The site on this Immunity protein 35 domain-containing protein from Actinomycetes posed a mixed chemical problem. Acidic side chains and arginines lay close together beside a patch of aromatic rings, so an antibody Fv had to accommodate both signs of charge as well as nonpolar surface. All structures and binding outcomes here were computed, not measured.

Target sequence: MTQDELELDMRRLNLPTFAYSLGSDRDEAYCLTHEADGWHVYYSERGNRNSEEVFSTEAAACARLRERVLSDGAVRQWMSGHGNP

Starting Fv: VH: QVQLQQWGAGLLKPSETLSLTCGVYGEFIYIRGWSWVRQPPGKRLEWIGEITRSLKIYYHPSLKSRVTISLDMSKNQFSLNLTSVTAADTAVYFCARIDSEKGRALDPWGQGTLVTVSS VL: DIQMTQSPSFVSASVGDRVTITCRASQGISNNLAWYQQKPGKAPKLVIYAASNLHSGVPSRFSGSGSGTEFTLTISSLQPEDFATYYCQHGYGDPSFGQGTKLEIK

Computed backbone of the complex, before any changes:
Amino acid sequence: MTQDELELDMRRLNLPTFAYSLGSDRDEAYCLTHEADGWHVYYSERGNRNSEEVFSTEAAACARLRERVLSDGAVRQWMSGHGNP
Amino acid sequence: QVQLQQWGAGLLKPSETLSLTCGVYGEFIYIRGWSWVRQPPGKRLEWIGEITRSLKIYYHPSLKSRVTISLDMSKNQFSLNLTSVTAADTAVYFCARIDSEKGRALDPWGQGTLVTVSS
Amino acid sequence: DIQMTQSPSFVSASVGDRVTITCRASQGISNNLAWYQQKPGKAPKLVIYAASNLHSGVPSRFSGSGSGTEFTLTISSLQPEDFATYYCQHGYGDPSFGQGTKLEIK
Repeated sequence: MTQDELELDMRRLNLPTFAYSLGSDRDEAYCLTHEADGWHVYYSERGNRNSEEVFSTEAAACARLRERVLSDGAVRQWMSGHGNP
Repeated sequence: QVQLQQWGAGLLKPSETLSLTCGVYGEFIYIRGWSWVRQPPGKRLEWIGEITRSLKIYYHPSLKSRVTISLDMSKNQFSLNLTSVTAADTAVYFCARIDSEKGRALDPWGQGTLVTVSS
Repeated sequence: DIQMTQSPSFVSASVGDRVTITCRASQGISNNLAWYQQKPGKAPKLVIYAASNLHSGVPSRFSGSGSGTEFTLTISSLQPEDFATYYCQHGYGDPSFGQGTKLEIK
């Protein structure tokens, strides 16, 4: 799974786009970035990277990002019908 | 349009507890960050604390021992309690939404509540 | 703990003037800087966010610039409704505000 495939998959799942950021840092989002030492997956909060994990492959990082977004309590509550357009 | 309206008692005696509530209208509270800010008469705005979208709570270090911020998802409200007030806590208190898409700028703000602590 | 220092503290100006207000952060804050306008008895209103972006509904005579530690708010041609107090605010970690700049009519 590539980053582009992940974005398509997450939109197909109707996940809230405020909850994730692919390719760059964004406050209050699960972020996926490709950096010199690998693929980083973390939650961005107030300038901090929370629970940061580094992967050697794009596929592993994408799978992990997807898992963290789907497991997030606020995302799950939004998906239960309170935030669906 | 998202709107914030706030309420609570505006006149307190020393040692009492300040209690304010902010109602959020036009969006669900649980997908945003929320902040309390105060302004003593004629002075600068002072951040009190916030609840982030991930439900972590942060307080200004000088107030941390006396302040509690809480969120009530069922009422779509968040609140401020500040214990053991003194005259130094006299200020206009504002609630505000934190906009993570706008560099954590505060928008919108509640209308403000003047809290006076008698001397 | 990031300190925000505004200058000047006070501006006396006429309608039509160009005014520049400066905000300096004690540490780098990238572009995490907002400008607010506040009139007496009212809540602050967002003018500029992320250092240089105009908030919706704010007149184009307002502009912001800067990054890192030094930022400016510029009003290119003052109008009567622009006389107010202006605050900068950083959103990095525990946010804080500048001491304010009061803009009064000459």

Numbering runs sequentially along each chain, not by an antibody scheme. At the start, CDR-H1 faced the target's aromatic residues F18, W78 and H82, CDR-H2 met its strand residues E28, Y43 and E45, and CDR-H3 lay against its R26 and D27. Both chains converged on target R46.

The first mutant was heavy-chain S54H, which basically pushed predicted binding sharply upward. The serine in CDR-H2 had only rested against target Y43. Histidine kept that contact and added hydrogen bonds to target Y30 and D72, suggesting that a longer polar side chain reached partners that serine could not. Meanwhile, heavy-chain Y30 traded contact with target H82 for A74. This became the running best.

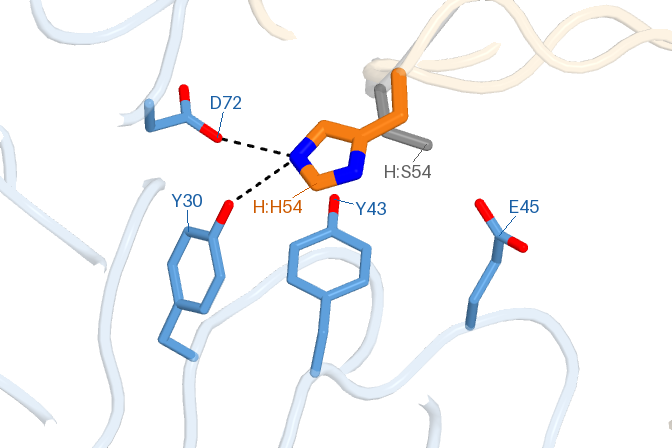
Heavy-chain S54H, with the old side chain in gray, the new one in orange, and target Y30, Y43, E45 and D72 in blue. These views use one predicted model apiece and draw its polar contacts as dashes; the text follows the consensus of the predictions, so the two can differ.

Next to the running best, the light-chain Y92L mutant was predicted to bind better. The CDR-L3 tyrosine had only grazed target R46, and the smaller, aliphatic leucine brushed R46 and G47. Such faint contacts did not explain the gain. The edit was carried forward.

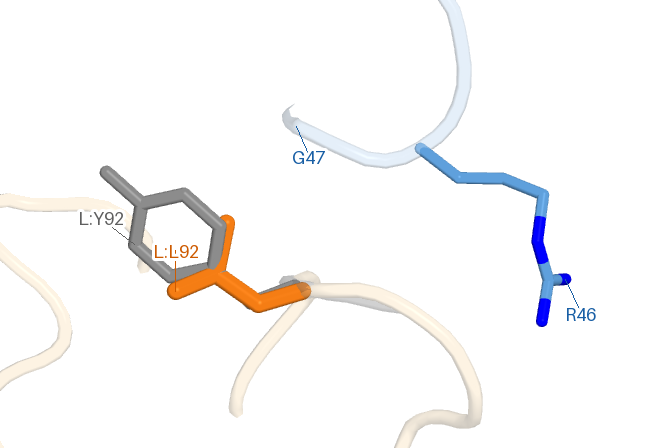
Light-chain Y92L beside target R46 and G47.

Introduced into this binder, heavy-chain S100P was a large setback for modelled binding. The CDR-H3 serine had touched target D27 and hydrogen-bonded to it. Proline lay against R26 and D27 and made a backbone hydrogen bond with D27, but the binder shifted. Despite new hydrogen bonds from CDR-H2 to target E28, CDR-H1 lost contacts with A74, Q77 and W78. Losing the hydroxyl or stiffening the loop may have disturbed the fit, and serine stayed.

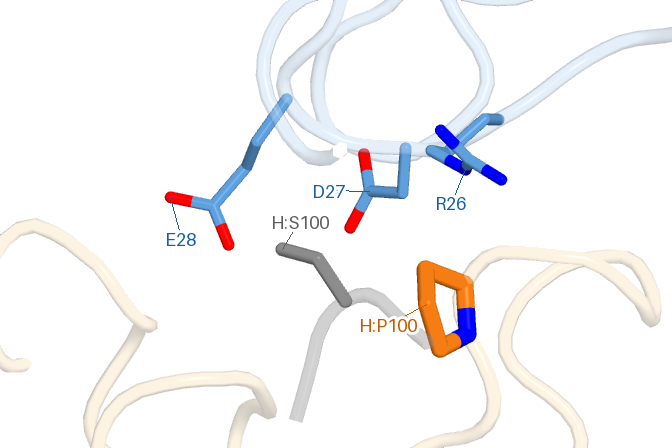
Heavy-chain S100P with target R26, D27 and E28.

For heavy-chain H54K, the short version was that predicted binding hardly moved. Like histidine, lysine hydrogen-bonded to target Y30 and leaned on Y43, while the hydrogen bond to D72 became a salt bridge. Reach and hydrogen bonding therefore seemed to matter more here than a full positive charge. The running best kept histidine.

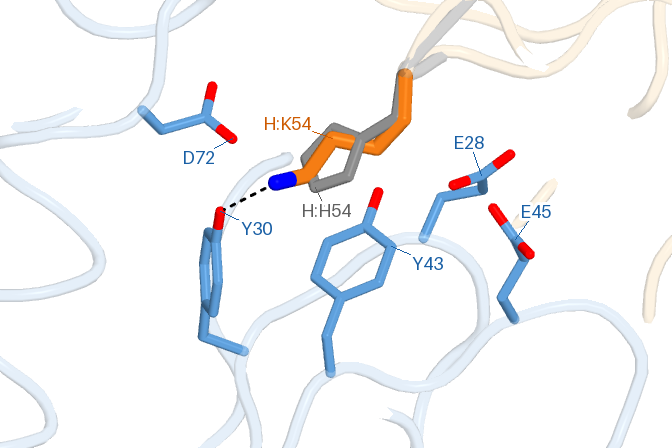
Heavy-chain H54K among target E28, Y30, Y43, E45 and D72.

After heavy-chain Y30R/S100G/G103Y, the binder showed a large loss in computed affinity. Heavy-chain Y30 had covered target A74, Q77, W78 and G83, whereas arginine only skimmed A74 and Q77. Glycine replaced the serine's contacts with a backbone hydrogen bond to target D27, and the new tyrosine at 103 just reached target D25, where glycine had made no steady contact. Heavy-chain R53 also let go of target Y43. No single edit could be blamed, and all were dropped.

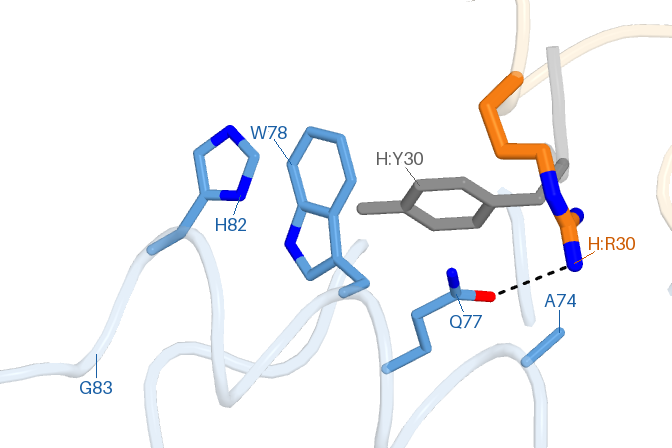
Heavy-chain Y30R near target A74, Q77, W78, H82 and G83.

Heavy-chain Y30F had essentially no predicted effect against this target. Phenylalanine covered the same target residues as tyrosine, namely A74, Q77, W78 and G83. The ring apparently did the work on this largely helical patch, with little help from the hydroxyl. The running best was unchanged.

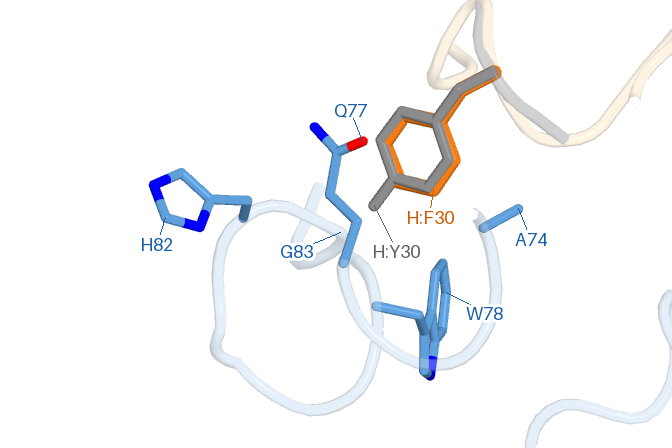
Heavy-chain Y30F with target A74, Q77, W78, H82 and G83.

Basically, heavy-chain Y58R drove expected binding far downward. The CDR-H2 tyrosine had hydrogen-bonded to target E45 while lying against R46. The mutant could not be placed reliably on the target, so its contacts were unknown. Arginine might look like a partner for E45, but it would also remove the ring and bring positive charge near R46, a plausible source of trouble. Tyrosine stayed.

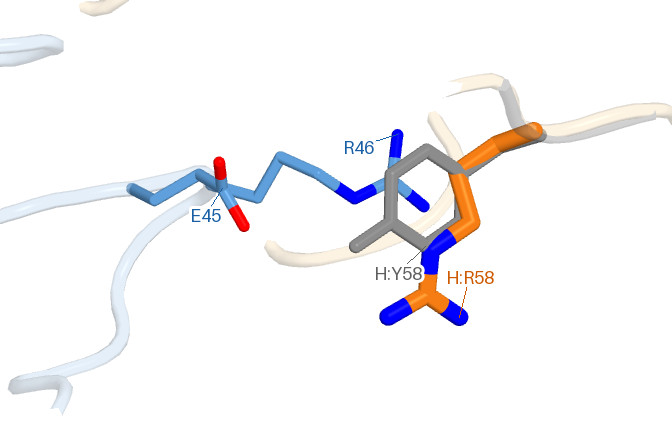
Heavy-chain Y58R near target E45 and R46, with the mutant laid onto the earlier design's pose.

Compared with the running best, the heavy-chain Y30S mutant was predicted to bind far worse. Where tyrosine had spanned the patch around target W78, serine made no lasting contact. Heavy-chain F28 also lost target W78, heavy-chain R53 lost its packing against E28, and heavy-chain S100 lost its hydrogen bond to D27. Taken with the phenylalanine result, this suggested that a ring at position 30 helped seat the neighboring loops too. The edit was discarded.

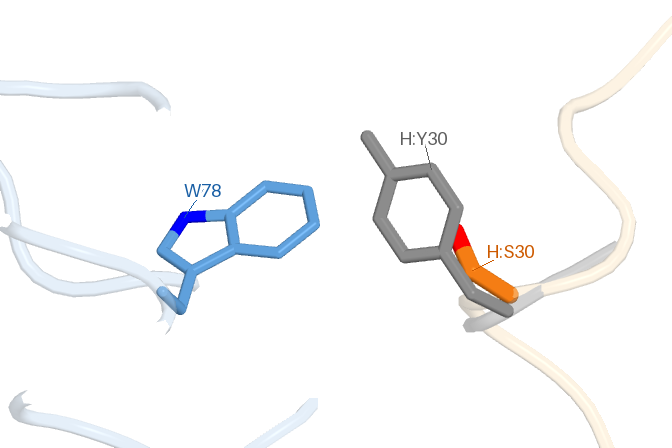
Heavy-chain Y30S and target W78, with the old binder laid onto the new pose.

In this binder, heavy-chain F28W was a neutral change for computed binding. The CDR-H1 phenylalanine had contacted target W78, G83 and N84. Tryptophan extended that to H82 and P85 and hydrogen-bonded to the G83 backbone. The extra contacts brought no clear benefit, perhaps because a loop at the end of the target chain is costly to hold still. Phenylalanine was retained.

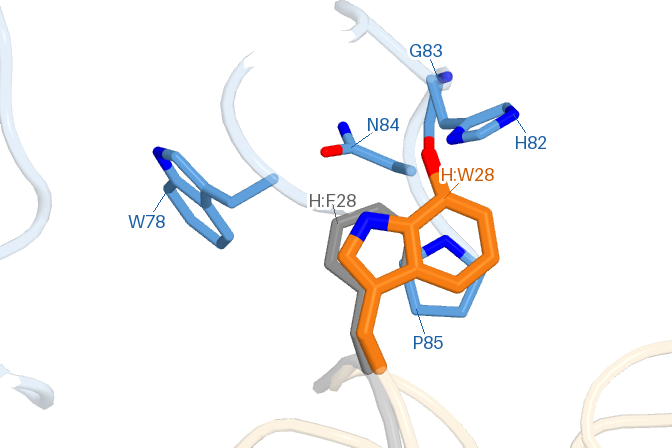
Heavy-chain F28W alongside target W78, H82, G83, N84 and P85.

For heavy-chain Y30F/H54K/E101Y, the predicted direction of binding was upward. Phenylalanine held on to target A74, Q77 and W78, though not G83. Lysine kept the histidine's partners, target Y30, Y43 and D72, forming a salt bridge with D72. In CDR-H3, tyrosine exchanged the glutamate's salt bridge to target R26 for packing against that arginine, a common role for an aromatic ring. The first two edits had each been neutral alone, but E101Y was not isolated, so the gain belonged to the combination. All three entered the running best.

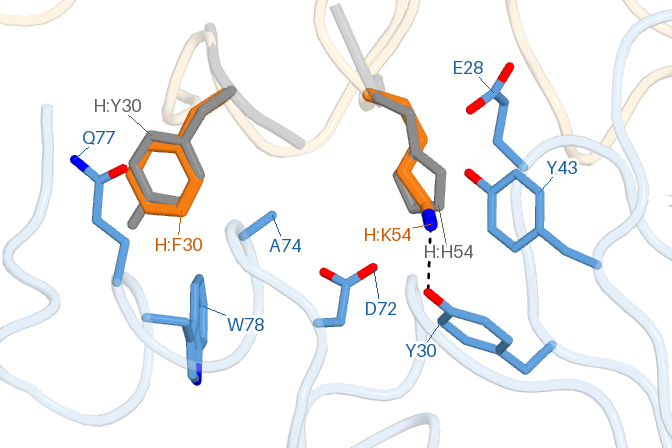
Heavy-chain H54K and Y30F with target Y30, Y43, D72, A74, Q77 and W78.

After heavy-chain F28A/F30G/R53T, modelled affinity fell far below the running best. The two rings had covered the target surface around W78, and neither small replacement kept a steady contact. Heavy-chain R53 had reached target F18, E28 and Y43 and formed a salt bridge with D72, while threonine engaged only E28. The binder moved, and heavy-chain I31 lost target F18 and W78. Removing so much side-chain bulk probably undermined the fit, though the individual costs could not be separated. None was kept.

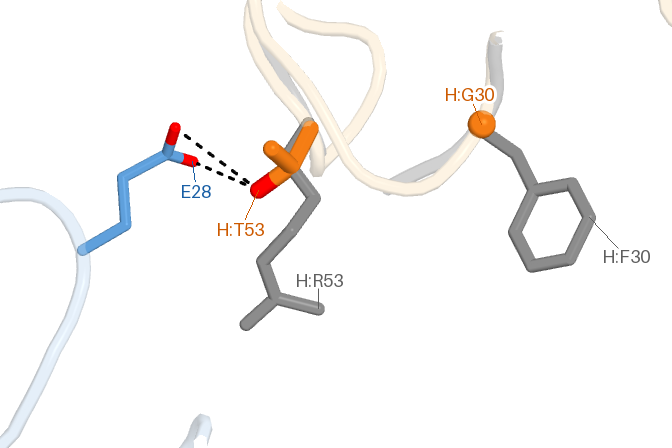
Heavy-chain R53T and F30G with target E28, the old binder laid onto the new pose.

Light-chain H55D came out neither favorable nor unfavorable in the prediction. This CDR-L2 position had no stable target contact as either histidine or aspartate, which probably explained why the added charge was tolerated. Heavy-chain Y58 did lose its hydrogen bond to target E45, without evident cost. The running best stood.

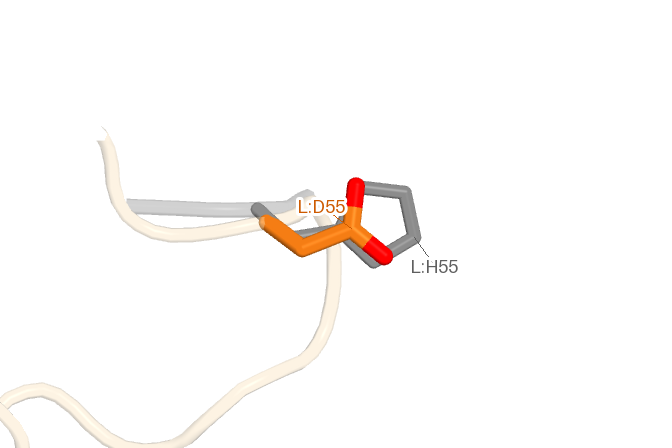
Light-chain H55D, with no target residue close enough to be drawn.

Heavy-chain E50F/T52N/S100R pushed predicted binding steeply downward. Beforehand, heavy-chain E50 had formed a salt bridge with target R46, T52 had lightly touched target E28 and R46, and S100 had hydrogen-bonded to the side chain and backbone of target D27. No trustworthy arrangement emerged for the mutant. Lost polar pairings and crowding by larger side chains were both possible causes, and the set was rejected.

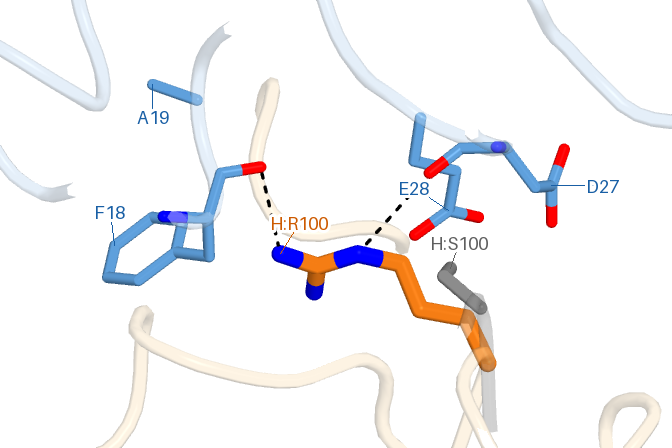
Heavy-chain S100R near target F18, A19, D27 and E28.

Tried again on the newer running best, heavy-chain S100P was predicted to bind worse. Proline still touched target D27 but lost the serine's hydrogen bonds to its side chain and backbone. Proline has neither a hydroxyl nor a backbone NH to donate, and a loss in both backgrounds suggested that this spot suited a small hydrogen-bond donor. Serine again stayed.

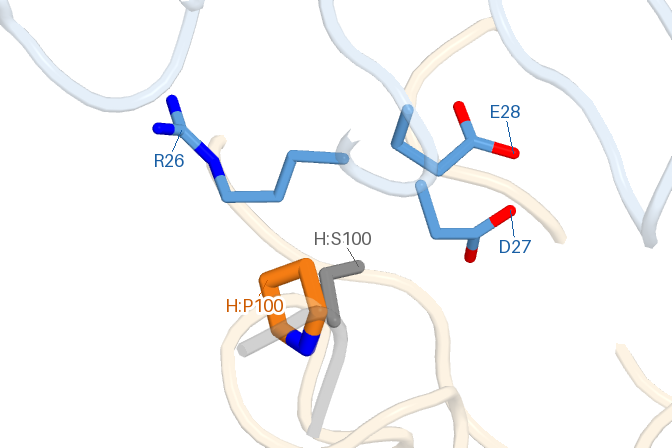
Heavy-chain S100P beside target R26, D27 and E28.

Introduced together, heavy-chain F28P/S100P/Y101E were a setback for computed binding. Proline at 28 kept target W78 but gave up the stretch from H82 to P85, and proline at 100 lost the hydrogen bonds to target D27. Glutamate at 101 restored the salt bridge to target R26 in place of ring packing. That pairing did not rescue the combination, which was set aside with no single culprit established.

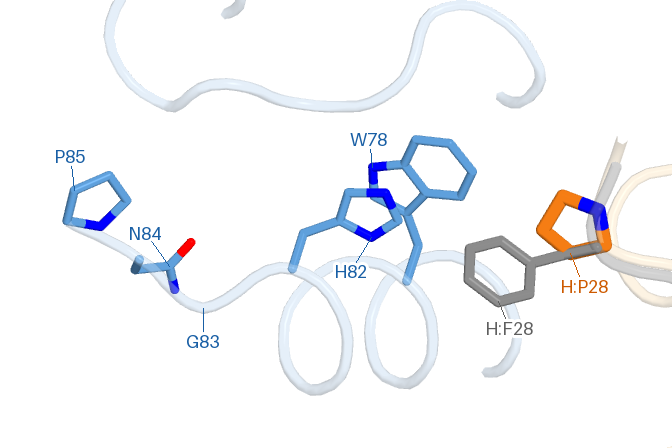
Heavy-chain F28P with target W78, H82, G83, N84 and P85.

For light-chain D94N, the upshot was no real change in predicted binding. The CDR-L3 aspartate had formed a salt bridge with target R46, and the similarly sized asparagine hydrogen-bonded to it instead. A neutral polar partner seemed sufficient, perhaps because heavy-chain E50 already offered a countercharge. The edit was not carried forward.

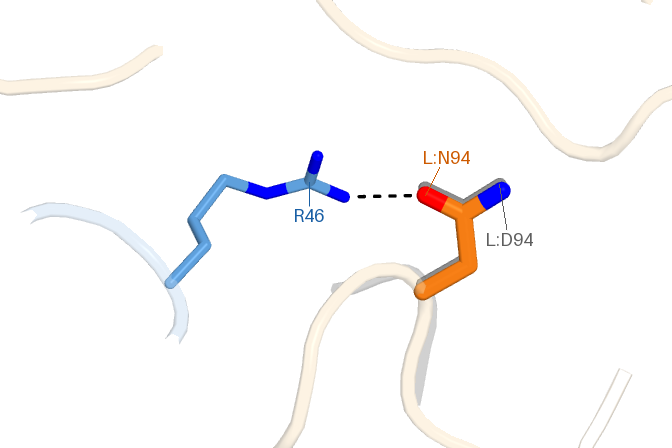
Light-chain D94N next to target R46.

The best design overall carried heavy-chain Y30F/S54K/E101Y and light-chain Y92L. It was predicted to bind far better than the starting Fv, with a confidently modelled interface.

Final Fv: VH: QVQLQQWGAGLLKPSETLSLTCGVYGEFIFIRGWSWVRQPPGKRLEWIGEITRKLKIYYHPSLKSRVTISLDMSKNQFSLNLTSVTAADTAVYFCARIDSYKGRALDPWGQGTLVTVSS VL: DIQMTQSPSFVSASVGDRVTITCRASQGISNNLAWYQQKPGKAPKLVIYAASNLHSGVPSRFSGSGSGTEFTLTISSLQPEDFATYYCQHGLGDPSFGQGTKLEIK

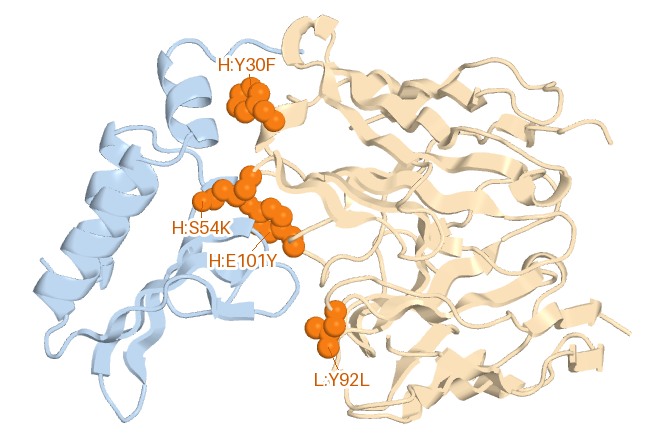
The whole final complex, with the target in pale blue, the binder in pale orange and the side chains that differ from the start as orange spheres.

For this target, the predictions favored an interface carried mostly by the heavy chain. Heavy-chain positions 28 and 30 suited aromatic rings around target W78, with phenylalanine as good as tryptophan at 28 and as good as tyrosine at 30. Heavy-chain 54 suited a hydrogen-bond donor long enough to reach target Y30 and D72, either histidine or lysine, and heavy-chain 100 did best as serine against target D27. Leucine was favored at light-chain 92 for unclear reasons, while heavy-chain Y101 against target R26 and the wide-reaching heavy-chain R53 had support only from combined edits.

Around target E45 and R46, the favored design kept heavy-chain E50, K56 and Y58, and light-chain 94 could be either aspartate or asparagine. The predictions argued against serine at heavy-chain 30, arginine at heavy-chain 58 and proline at heavy-chain 100, and against combinations that stripped the CDR-H1 rings or put bulky residues in place of the polar partners of target D27 and R46.